The target is ribonuclease HI from Oscillospiraceae, an enzyme of the family that cuts the RNA strand of RNA–DNA hybrids. The site combines helical surface with neighbouring strands and a loop, and the binder is a nanobody.

Target sequence: MNAKAYVDGSYNAATRVYGAGAVLFLGGDDKPILLSQSGNHPAFVNSRNVAGEVMAAILVIEACKRIPGLGELTIYYDYAGIECWANGNWRANTILSREYREAVRSLPFKISFRKVKAHSGDLNNEKADRLAKEACGL

Starting nanobody: QVQLVESGGGLVQPGGSLRLSCVASGFTSILSEMNWFRQAPGKEREFVAGVDIFGTITYYADSVKGRFTVSRDDAKNTVYLQMNSLKPEDTGVYYCKRYEFVTGRDLWGQGTQVTVSS

Here is the predicted structure of the unmutated complex.
């Protein structure tokens, strides 16, 4: 069984809270699993909306670890660090990016990345964006 | 190596309170899930309370909701369990469990005994 997920992050500057949103599809399903959460951890909060998008990717990864026999997860992202930290093309300079990169290297399933095309009208990316905004009060 | 050490157990009368601590030492990831489990004699180990991998969401077994409060202090690498309104049914060995995101592995403490009896 393969999975795909759309991830996005947001940041509420007034409250200094980042938000994570994700839309996860399992196999050939037509009903996604919706994941969202907020945070304000001092080690992550200065990464603003990037913290939210990395958190969304982590939420998806953790959900997928619980799926027996999962073959591959494809993550659709907006922020290039989601792929570039994972593949080593970017230097991971924060605690969050370093922990994310290290974890991605040892997953019990294959992981691949696809950048969401600009102005594509992708409803799943828009849904992930709304989840992230709602999580941080926007 | 990460090590987990529970403390704060003891003997208490019904209706009393105890506060358990679990201190992690060694190299630890900030992204970690911290849970409390307990085991009564002759029973399976059961979930009690926990804090999610990001430190923002808490979970409670129905049997302890409203009486127990879990919290964590990342600066001290410590998770706490405040147990109020204790009942004889709460008797058992309480274990701290830490899941670390980076390694995907669970770590367990040695446990601390809680006995609630008159």
């Amino acid at each position: 069984m393969n999975a795909k997920a759309y991830v996005d992050g947001s940041y509420n500057a007034a409250t200094r809270v980042y938000g994570a949103g994700a839309v996860l599809f399992l196999g050939g399903d037509d009903k996604p699993i919706l994941l969202s959460q907020s945070g304000n951890h001092p080690a992550f909060v200065n990464s603003r909306n990037v913290a939210g998008e990395v958190m969304a990717a982590i939420l998806v990864i953790e959900a997928c670890k619980r799926i027996p026999g999962l073959g591959e997860l494809t993550i659709y992202y907006d922020y290039a660090g989601i792929e570039c930290w994972a593949n080593g093309n970017w230097r991971a300079n924060t605690i969050l990016s370093r922990e994310y990169r290290e974890a991605v290297r040892s997953l019990p399933f294959k992981i691949s990345f696809r950048k969401v095309k600009a102005h594509s009208g992708d409803l799943n990316n828009e849904k992930a964006d709304r989840l992230a905004k709602e999580a941080c009060g926007l | 190596q990460v090590q987990l050490v529970e403390s704060g157990g003891g003997l208490v009368q019904p209706g009393g309170s105890l506060r358990l601590s679990c201190v992690a030492s060694g190299f630890t990831s900030i992204l970690s899930e911290m849970n409390w489990f307990r085991q009564a004699p002759g029973k399976e180990r059961e979930f009690v309370a926990g804090v999610d991998i990001f430190g923002t969401i808490t979970y409670y077994a129905d049997s302890v909701k409203g009486r127990f409060t879990v919290s964590r202090d990342d600066a001290k690498n410590t998770v706490y369990l405040q147990m109020n309104s204790l009942k004889p049914e709460d008797t058992g060995v309480y274990y701290c469990k830490r899941y670390e995101f980076v390694t995907g592995r669970d770590l367990w403490g040695q446990g601390t005994q809680v006995t609630v009896s008159s």

Residues are numbered sequentially along each chain, not by an antibody scheme. All structures and outcomes here are computed, and none has been measured. Each round alters the incumbent, the best design so far, and is judged against it.

## Round 1: position 102

What does replacing the binder's Val102 with Ala do to affinity for the target?

Prediction: It raises it.

In CDR3, Val102 rests against the target's Glu99 and Glu102. Alanine keeps both contacts and adds a backbone-to-backbone hydrogen bond with the target's Ala103, although the binder's Ile53 loses touch with target Glu62. The smaller side chain may let the loop approach the helix more closely. This variant becomes the incumbent.

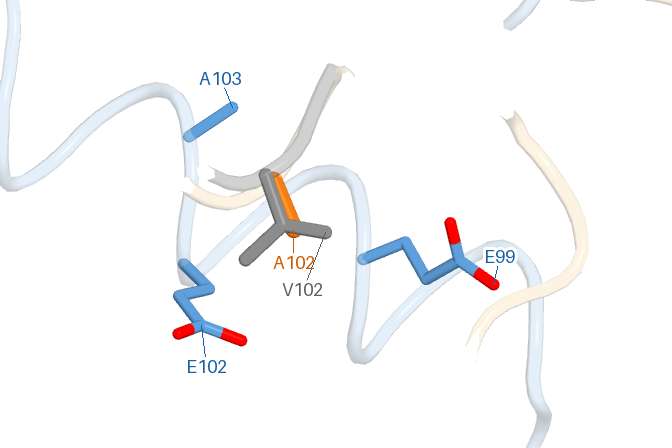
Val102 to Ala beside target Glu99, Glu102 and Ala103, with the old side chain gray, the new one orange and the target's residues blue. The close-ups each come from a single predicted structure, whose polar contacts are dashed; the description keeps to bonds found in a majority of the models.

## Round 2: positions 29, 31 and 101

How would Ser29 to Gly, Leu31 to Val and Phe101 to Tyr in the binder change the interaction?

Prediction: They would weaken it greatly.

In CDR1, Ser29 only grazes the target's Glu99, while Leu31 lies against its Phe44 and Glu99. In CDR3, Phe101 contacts target Ile58, Glu62, Glu99 and Ala103. The variant has no reliable placement on the target, and the loss cannot be assigned to one replacement. The incumbent stays.

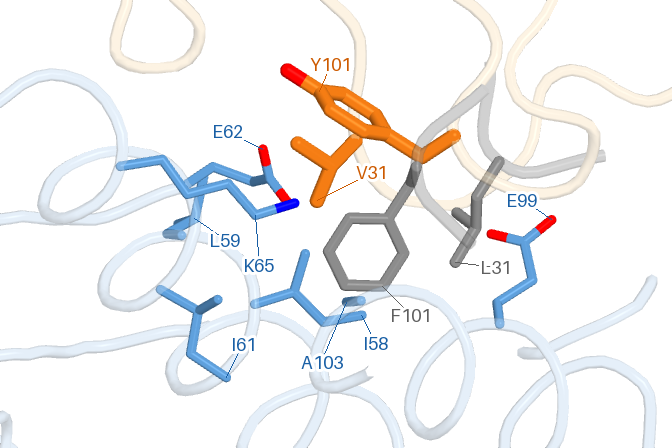
Phe101 to Tyr and Leu31 to Val, with target residues including Ile58, Glu62 and Glu99.

## Round 3: position 55

Suppose the binder's Gly55 is changed to Val. Is that an upgrade for binding?

Prediction: No, a large downgrade.

Gly55, in CDR2, has no lasting contact with the target, and the valine variant cannot be placed with confidence. The contacts offer no explanation, though a branched side chain may restrict this loop's shape. Glycine stays.

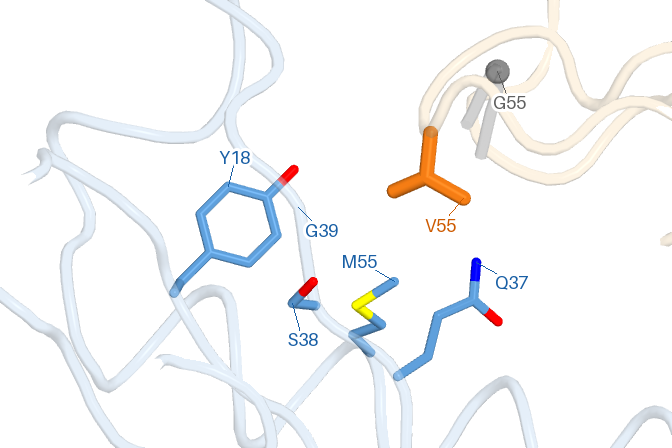
Gly55 to Val, laid onto the earlier design's pose, near target Gln37, Ser38 and Met55.

## Round 4: positions 54, 55 and 57

Does binding survive Phe54 to Trp, Gly55 to Val and Ile57 to Arg in the binder's CDR2?

Prediction: Yes, and it improves.

Trp54 keeps phenylalanine's hydrophobic contacts with the target's Met55, Ile58 and Leu59, and its backbone gains a hydrogen bond to target Tyr18. Val55 now lies against target Gln37, Ser38 and Met55, while Arg57 touches Gln37 as isoleucine did.

Elsewhere, the binder's Leu31 reaches target Met55 and Ile58, and its Thr56 pairs backbones with target Ser38. The binder gives up hydrogen bonds from Asp52 to target Gln37 and from Asp74 to target His41, along with Ile30's contact with target Ile95.

Valine alone fared badly, so its effect seems to depend on one or both accompanying replacements. All three are carried forward.

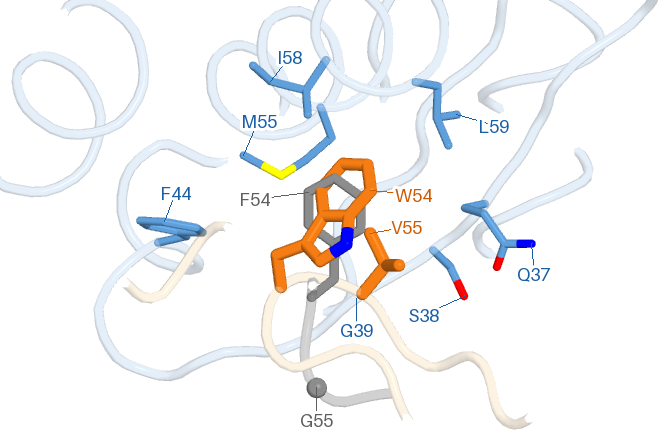
Phe54 to Trp and Gly55 to Val, with target residues including Gln37, Ser38, Met55, Ile58 and Leu59.

## Round 5: position 31

Does changing the binder's Leu31 to Val weaken or strengthen association with the target?

Prediction: It weakens it sharply.

Leucine spans the target's Phe44, Met55, Ile58 and Glu99, and its backbone hydrogen-bonds to Glu99. Valine retains only the packing against Ile58 and Glu99, and the binder's Val55 and Phe101 also lose contacts. Valine is probably too short to bridge this hydrophobic patch. Leucine stays.

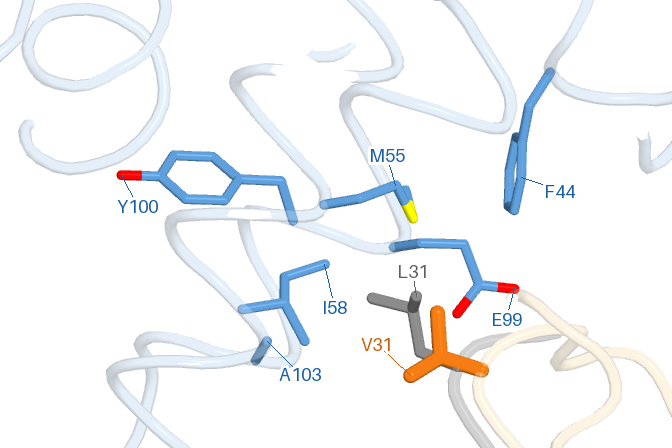
Leu31 to Val, with target residues including Phe44, Met55, Ile58 and Glu99.

## Round 6: positions 29, 30 and 56

What consequence do Ser29 to Glu, Ile30 to Asp and Thr56 to Leu in the binder have for binding?

Prediction: Binding becomes much weaker.

Ser29 and the backbone of Ile30 hydrogen-bond to the target's Glu99, and Ile30 also rests on its His41 and Phe44. Thr56 pairs with the backbone of target Ser38. No dependable arrangement emerges for the variant. Two new acids near Glu99 could be repelled, but the replacements are not separated here. None is kept.

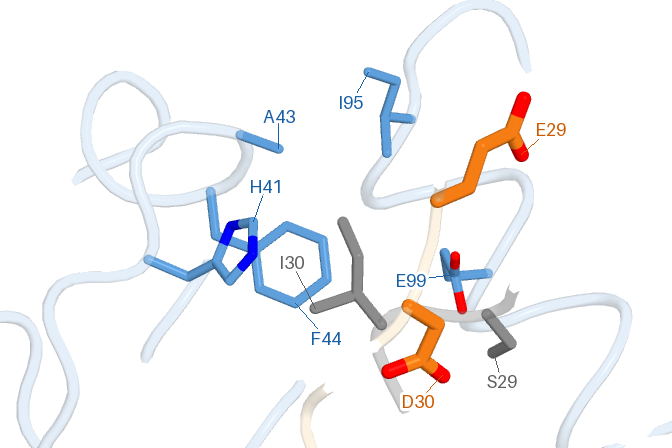
Ile30 to Asp and Ser29 to Glu, laid onto the earlier design's pose, near target His41, Phe44 and Glu99.

## Round 7: position 54

What does replacing the binder's Trp54 with Val do to affinity?

Prediction: It lowers it substantially.

Valine keeps the backbone hydrogen bond to the target's Tyr18 and the contact with its Met55, and picks up its Phe44. However, it loses target Ile58 and Leu59, which both tryptophan and phenylalanine reach. The binder's Leu31 also loses its hydrogen bond to target Glu99. A broad ring seems better suited to this surface, and tryptophan stays.

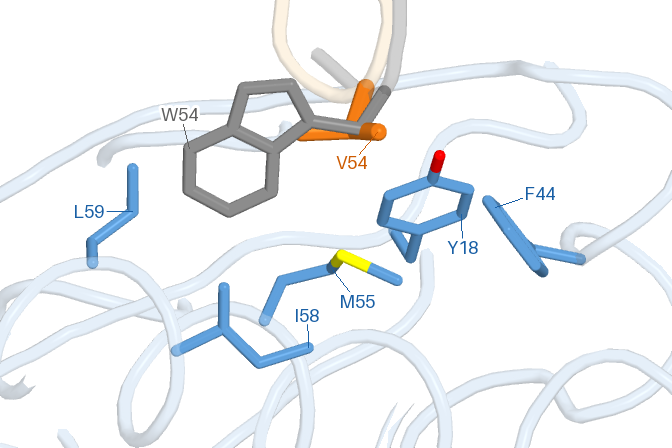
Trp54 to Val beside target Tyr18, Phe44, Met55, Ile58 and Leu59.

## Round 8: position 30

How would Ile30 to Pro in the binder change the interaction?

Prediction: It would weaken it greatly.

Proline still touches the target's His41 and Phe44, but loses isoleucine's packing and backbone hydrogen bond with target Glu99. The binder shifts, and its Leu31 lets go of target Phe44 and its own hydrogen bond to Glu99. Proline has no backbone NH to donate, which plausibly upsets this anchor. Isoleucine stays.

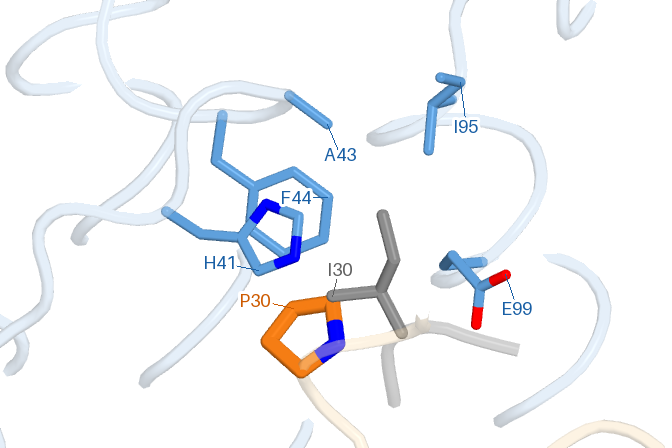
Ile30 to Pro, with target residues including His41, Phe44 and Glu99.

## Round 9: position 102

Suppose the binder's Ala102 is changed to Arg. Is that an upgrade for binding?

Prediction: No, a major downgrade.

Both side chains touch the target's Glu102, but arginine forms no salt bridge despite the opposite charge. The binder's Leu31 loses its hydrogen bond to target Glu99, and its Val55 loses target Met55. Since alanine also outperforms valine, space may be tight here. Alanine stays.

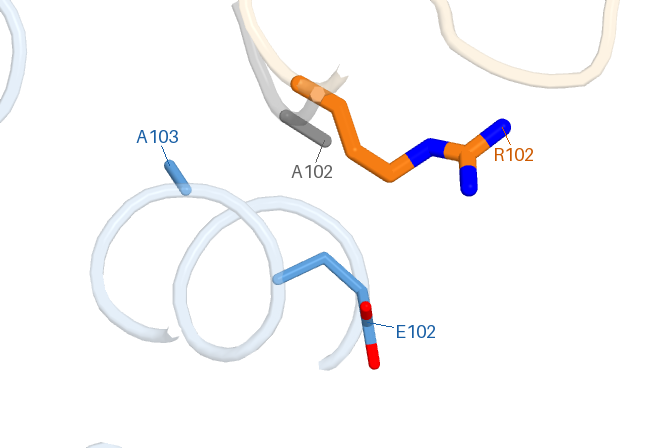
Ala102 to Arg beside target Glu102 and Ala103.

## Round 10: positions 30, 56 and 101

Does binding survive Ile30 to Arg, Thr56 to Ile and Phe101 to Arg in the binder?

Prediction: No, it weakens severely.

Ile30 normally sits on the target's His41, Phe44 and Glu99, Thr56 on its Ser38 backbone, and Phe101 on its Ile58 and Glu62. The variant's position on the target is uncertain. Trading two hydrophobic side chains for charged ones may cost packing, though no single culprit is established. The incumbent stays.

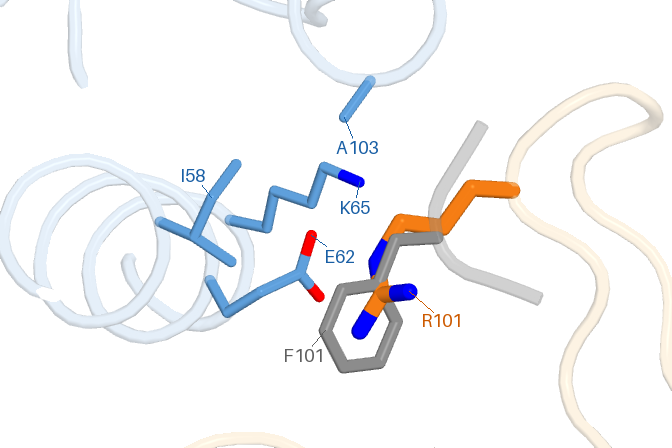
Phe101 to Arg, laid onto the earlier design's pose, near target Ile58, Glu62, Lys65 and Ala103.

## Round 11: position 29

Does changing the binder's Ser29 to Ala weaken or strengthen the association?

Prediction: It weakens it sharply.

Serine hydrogen-bonds to the target's Glu99. Alanine removes just the hydroxyl, yet the complex can no longer be modelled confidently. That small donor appears important for holding CDR1 against the acid. Serine stays.

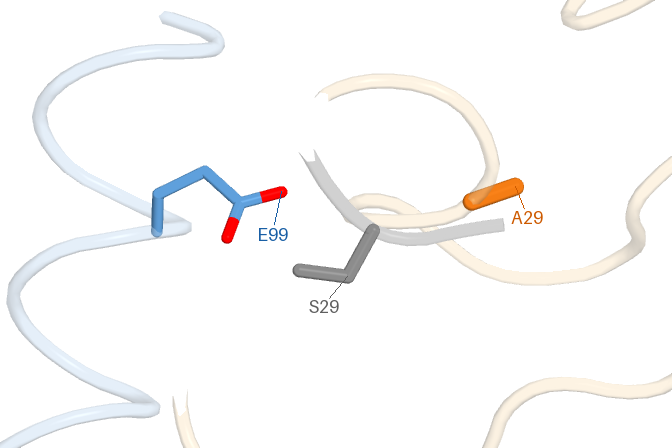
Ser29 to Ala beside target Glu99.

## Round 12: position 55

What consequence does Val55 to Gly in the binder have for binding?

Prediction: Binding becomes much weaker.

Valine's contacts with the target's Gln37, Ser38 and Met55 disappear, and the binder shifts. Its Leu31 loses target Met55 and Ile58, and its Trp54 loses the hydrogen bond to target Tyr18. Some contacts are gained, including binder Asp52 with target Gln37, but evidently do not compensate. Valine, harmful beside Phe54 and Ile57, thus helps beside Trp54 and Arg57, and it stays.

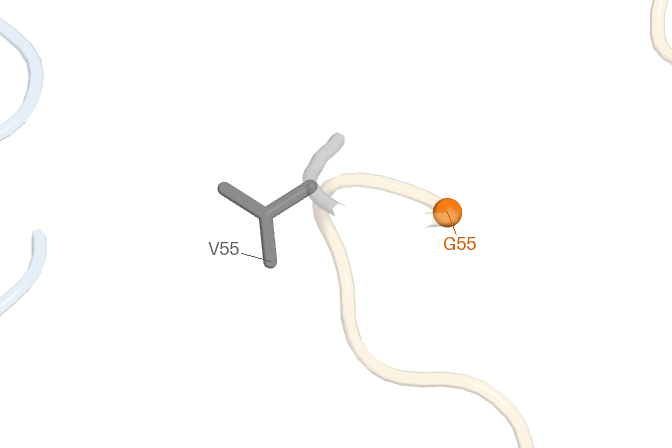
Val55 to Gly, with the old binder laid onto the new pose and no target residue close enough to be drawn.

## Round 13: positions 29, 31 and 56

What do Ser29 to Gly, Leu31 to Ile and Thr56 to Ala in the binder do to affinity?

Prediction: They lower it substantially.

These residues hold the target's Glu99, its hydrophobic patch and its Ser38 backbone, respectively. The variant yields no trustworthy complex. Losing serine's hydroxyl could be enough, as round 11 suggests, so the other two replacements cannot be judged. The incumbent stays.

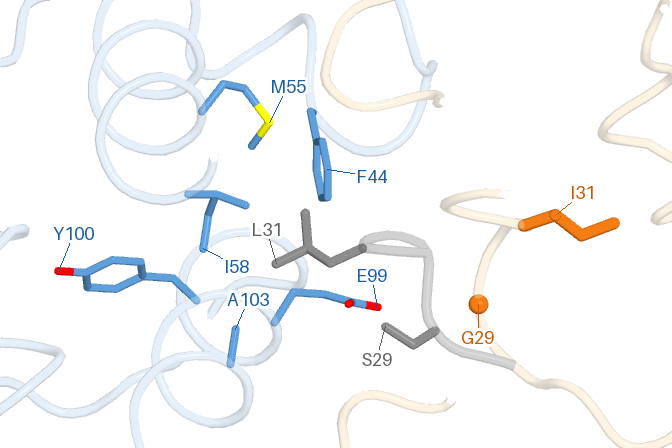
Leu31 to Ile and Ser29 to Gly, laid onto the earlier design's pose, near target Phe44, Met55, Ile58 and Glu99.

## Round 14: position 99

How would Tyr99 to Phe in the binder change the interaction?

Prediction: It would strengthen it.

This CDR3 tyrosine hydrogen-bonds to the target's Glu62 and Lys65 in the starting design, but only brushes them in the incumbent. Phenylalanine makes no consistent target contact, and the gains appear elsewhere. The binder's Arg57 forms a salt bridge with target Glu62, its Thr56 adds a hydrogen bond to the target's Ser38 backbone, and its framework Arg72 bonds to target Asn40. Removing the hydroxyl may leave Glu62 freer to pair with arginine. Phenylalanine is carried forward.

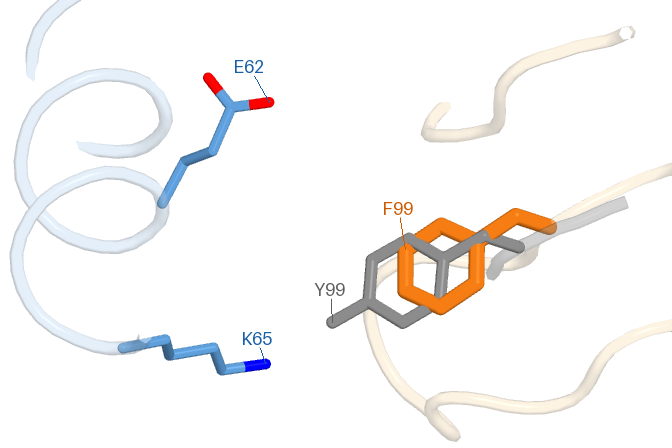
Tyr99 to Phe near target Glu62 and Lys65.

## Round 15: position 53

Suppose the binder's Ile53 is changed to Leu. Is that an upgrade for binding?

Prediction: No, more of a wash.

Either CDR2 side chain only skims the target's His41, so its shape probably matters little. The binder's Leu31 loses its hydrogen bond to target Glu99, without an evident overall cost. The incumbent stays.

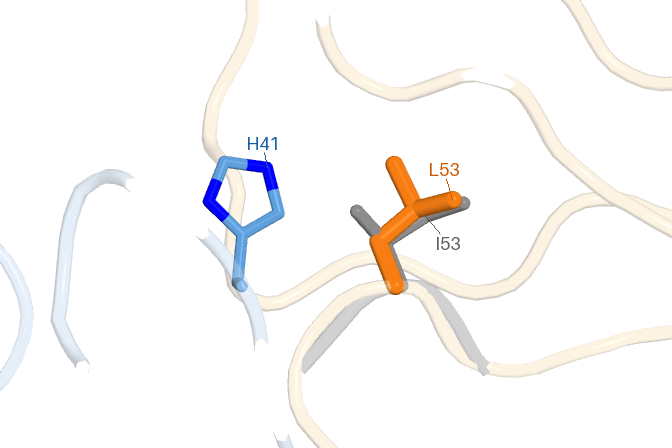
Ile53 to Leu near target His41.

## The resulting design

The best design comes from round 14 and carries Phe54 to Trp, Gly55 to Val, Ile57 to Arg, Tyr99 to Phe and Val102 to Ala. It is predicted to bind far better than the start, with a confidently modelled interface.

Final nanobody: QVQLVESGGGLVQPGGSLRLSCVASGFTSILSEMNWFRQAPGKEREFVAGVDIWVTRTYYADSVKGRFTVSRDDAKNTVYLQMNSLKPEDTGVYYCKRFEFATGRDLWGQGTQVTVSS

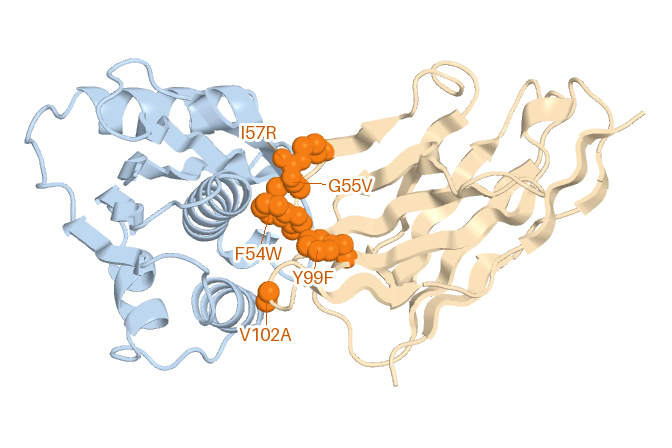
The whole final complex, with the target pale blue, the binder pale orange and the side chains that differ from the start as orange spheres.

## What this target wants

The predictions favor covering the target's hydrophobic Phe44, Met55, Ile58 and Leu59 with a leucine at binder position 31 and a large aromatic at 54. Binder Phe101 extends that cover toward target Ile61 and Ala103, though it is never varied alone. Around the target's Glu99, they favor hydrogen-bond donors: the binder's Ser29 hydroxyl and the backbones of its Ile30 and Leu31.

Along the target's strand at Gln37 and Ser38, the favored arrangement has binder Val55 for packing, provided Trp54 and Arg57 accompany it, and Thr56 for hydrogen bonds. Binder Arg57 pairs with target Glu62 once binder position 99 is phenylalanine. Binder position 102 does best small, while 53 accepts isoleucine or leucine.

The predictions argue against shortening binder residues 31 or 54, removing the hydroxyl at 29, placing proline at 30, or adding arginine at 102 merely because an acid lies nearby.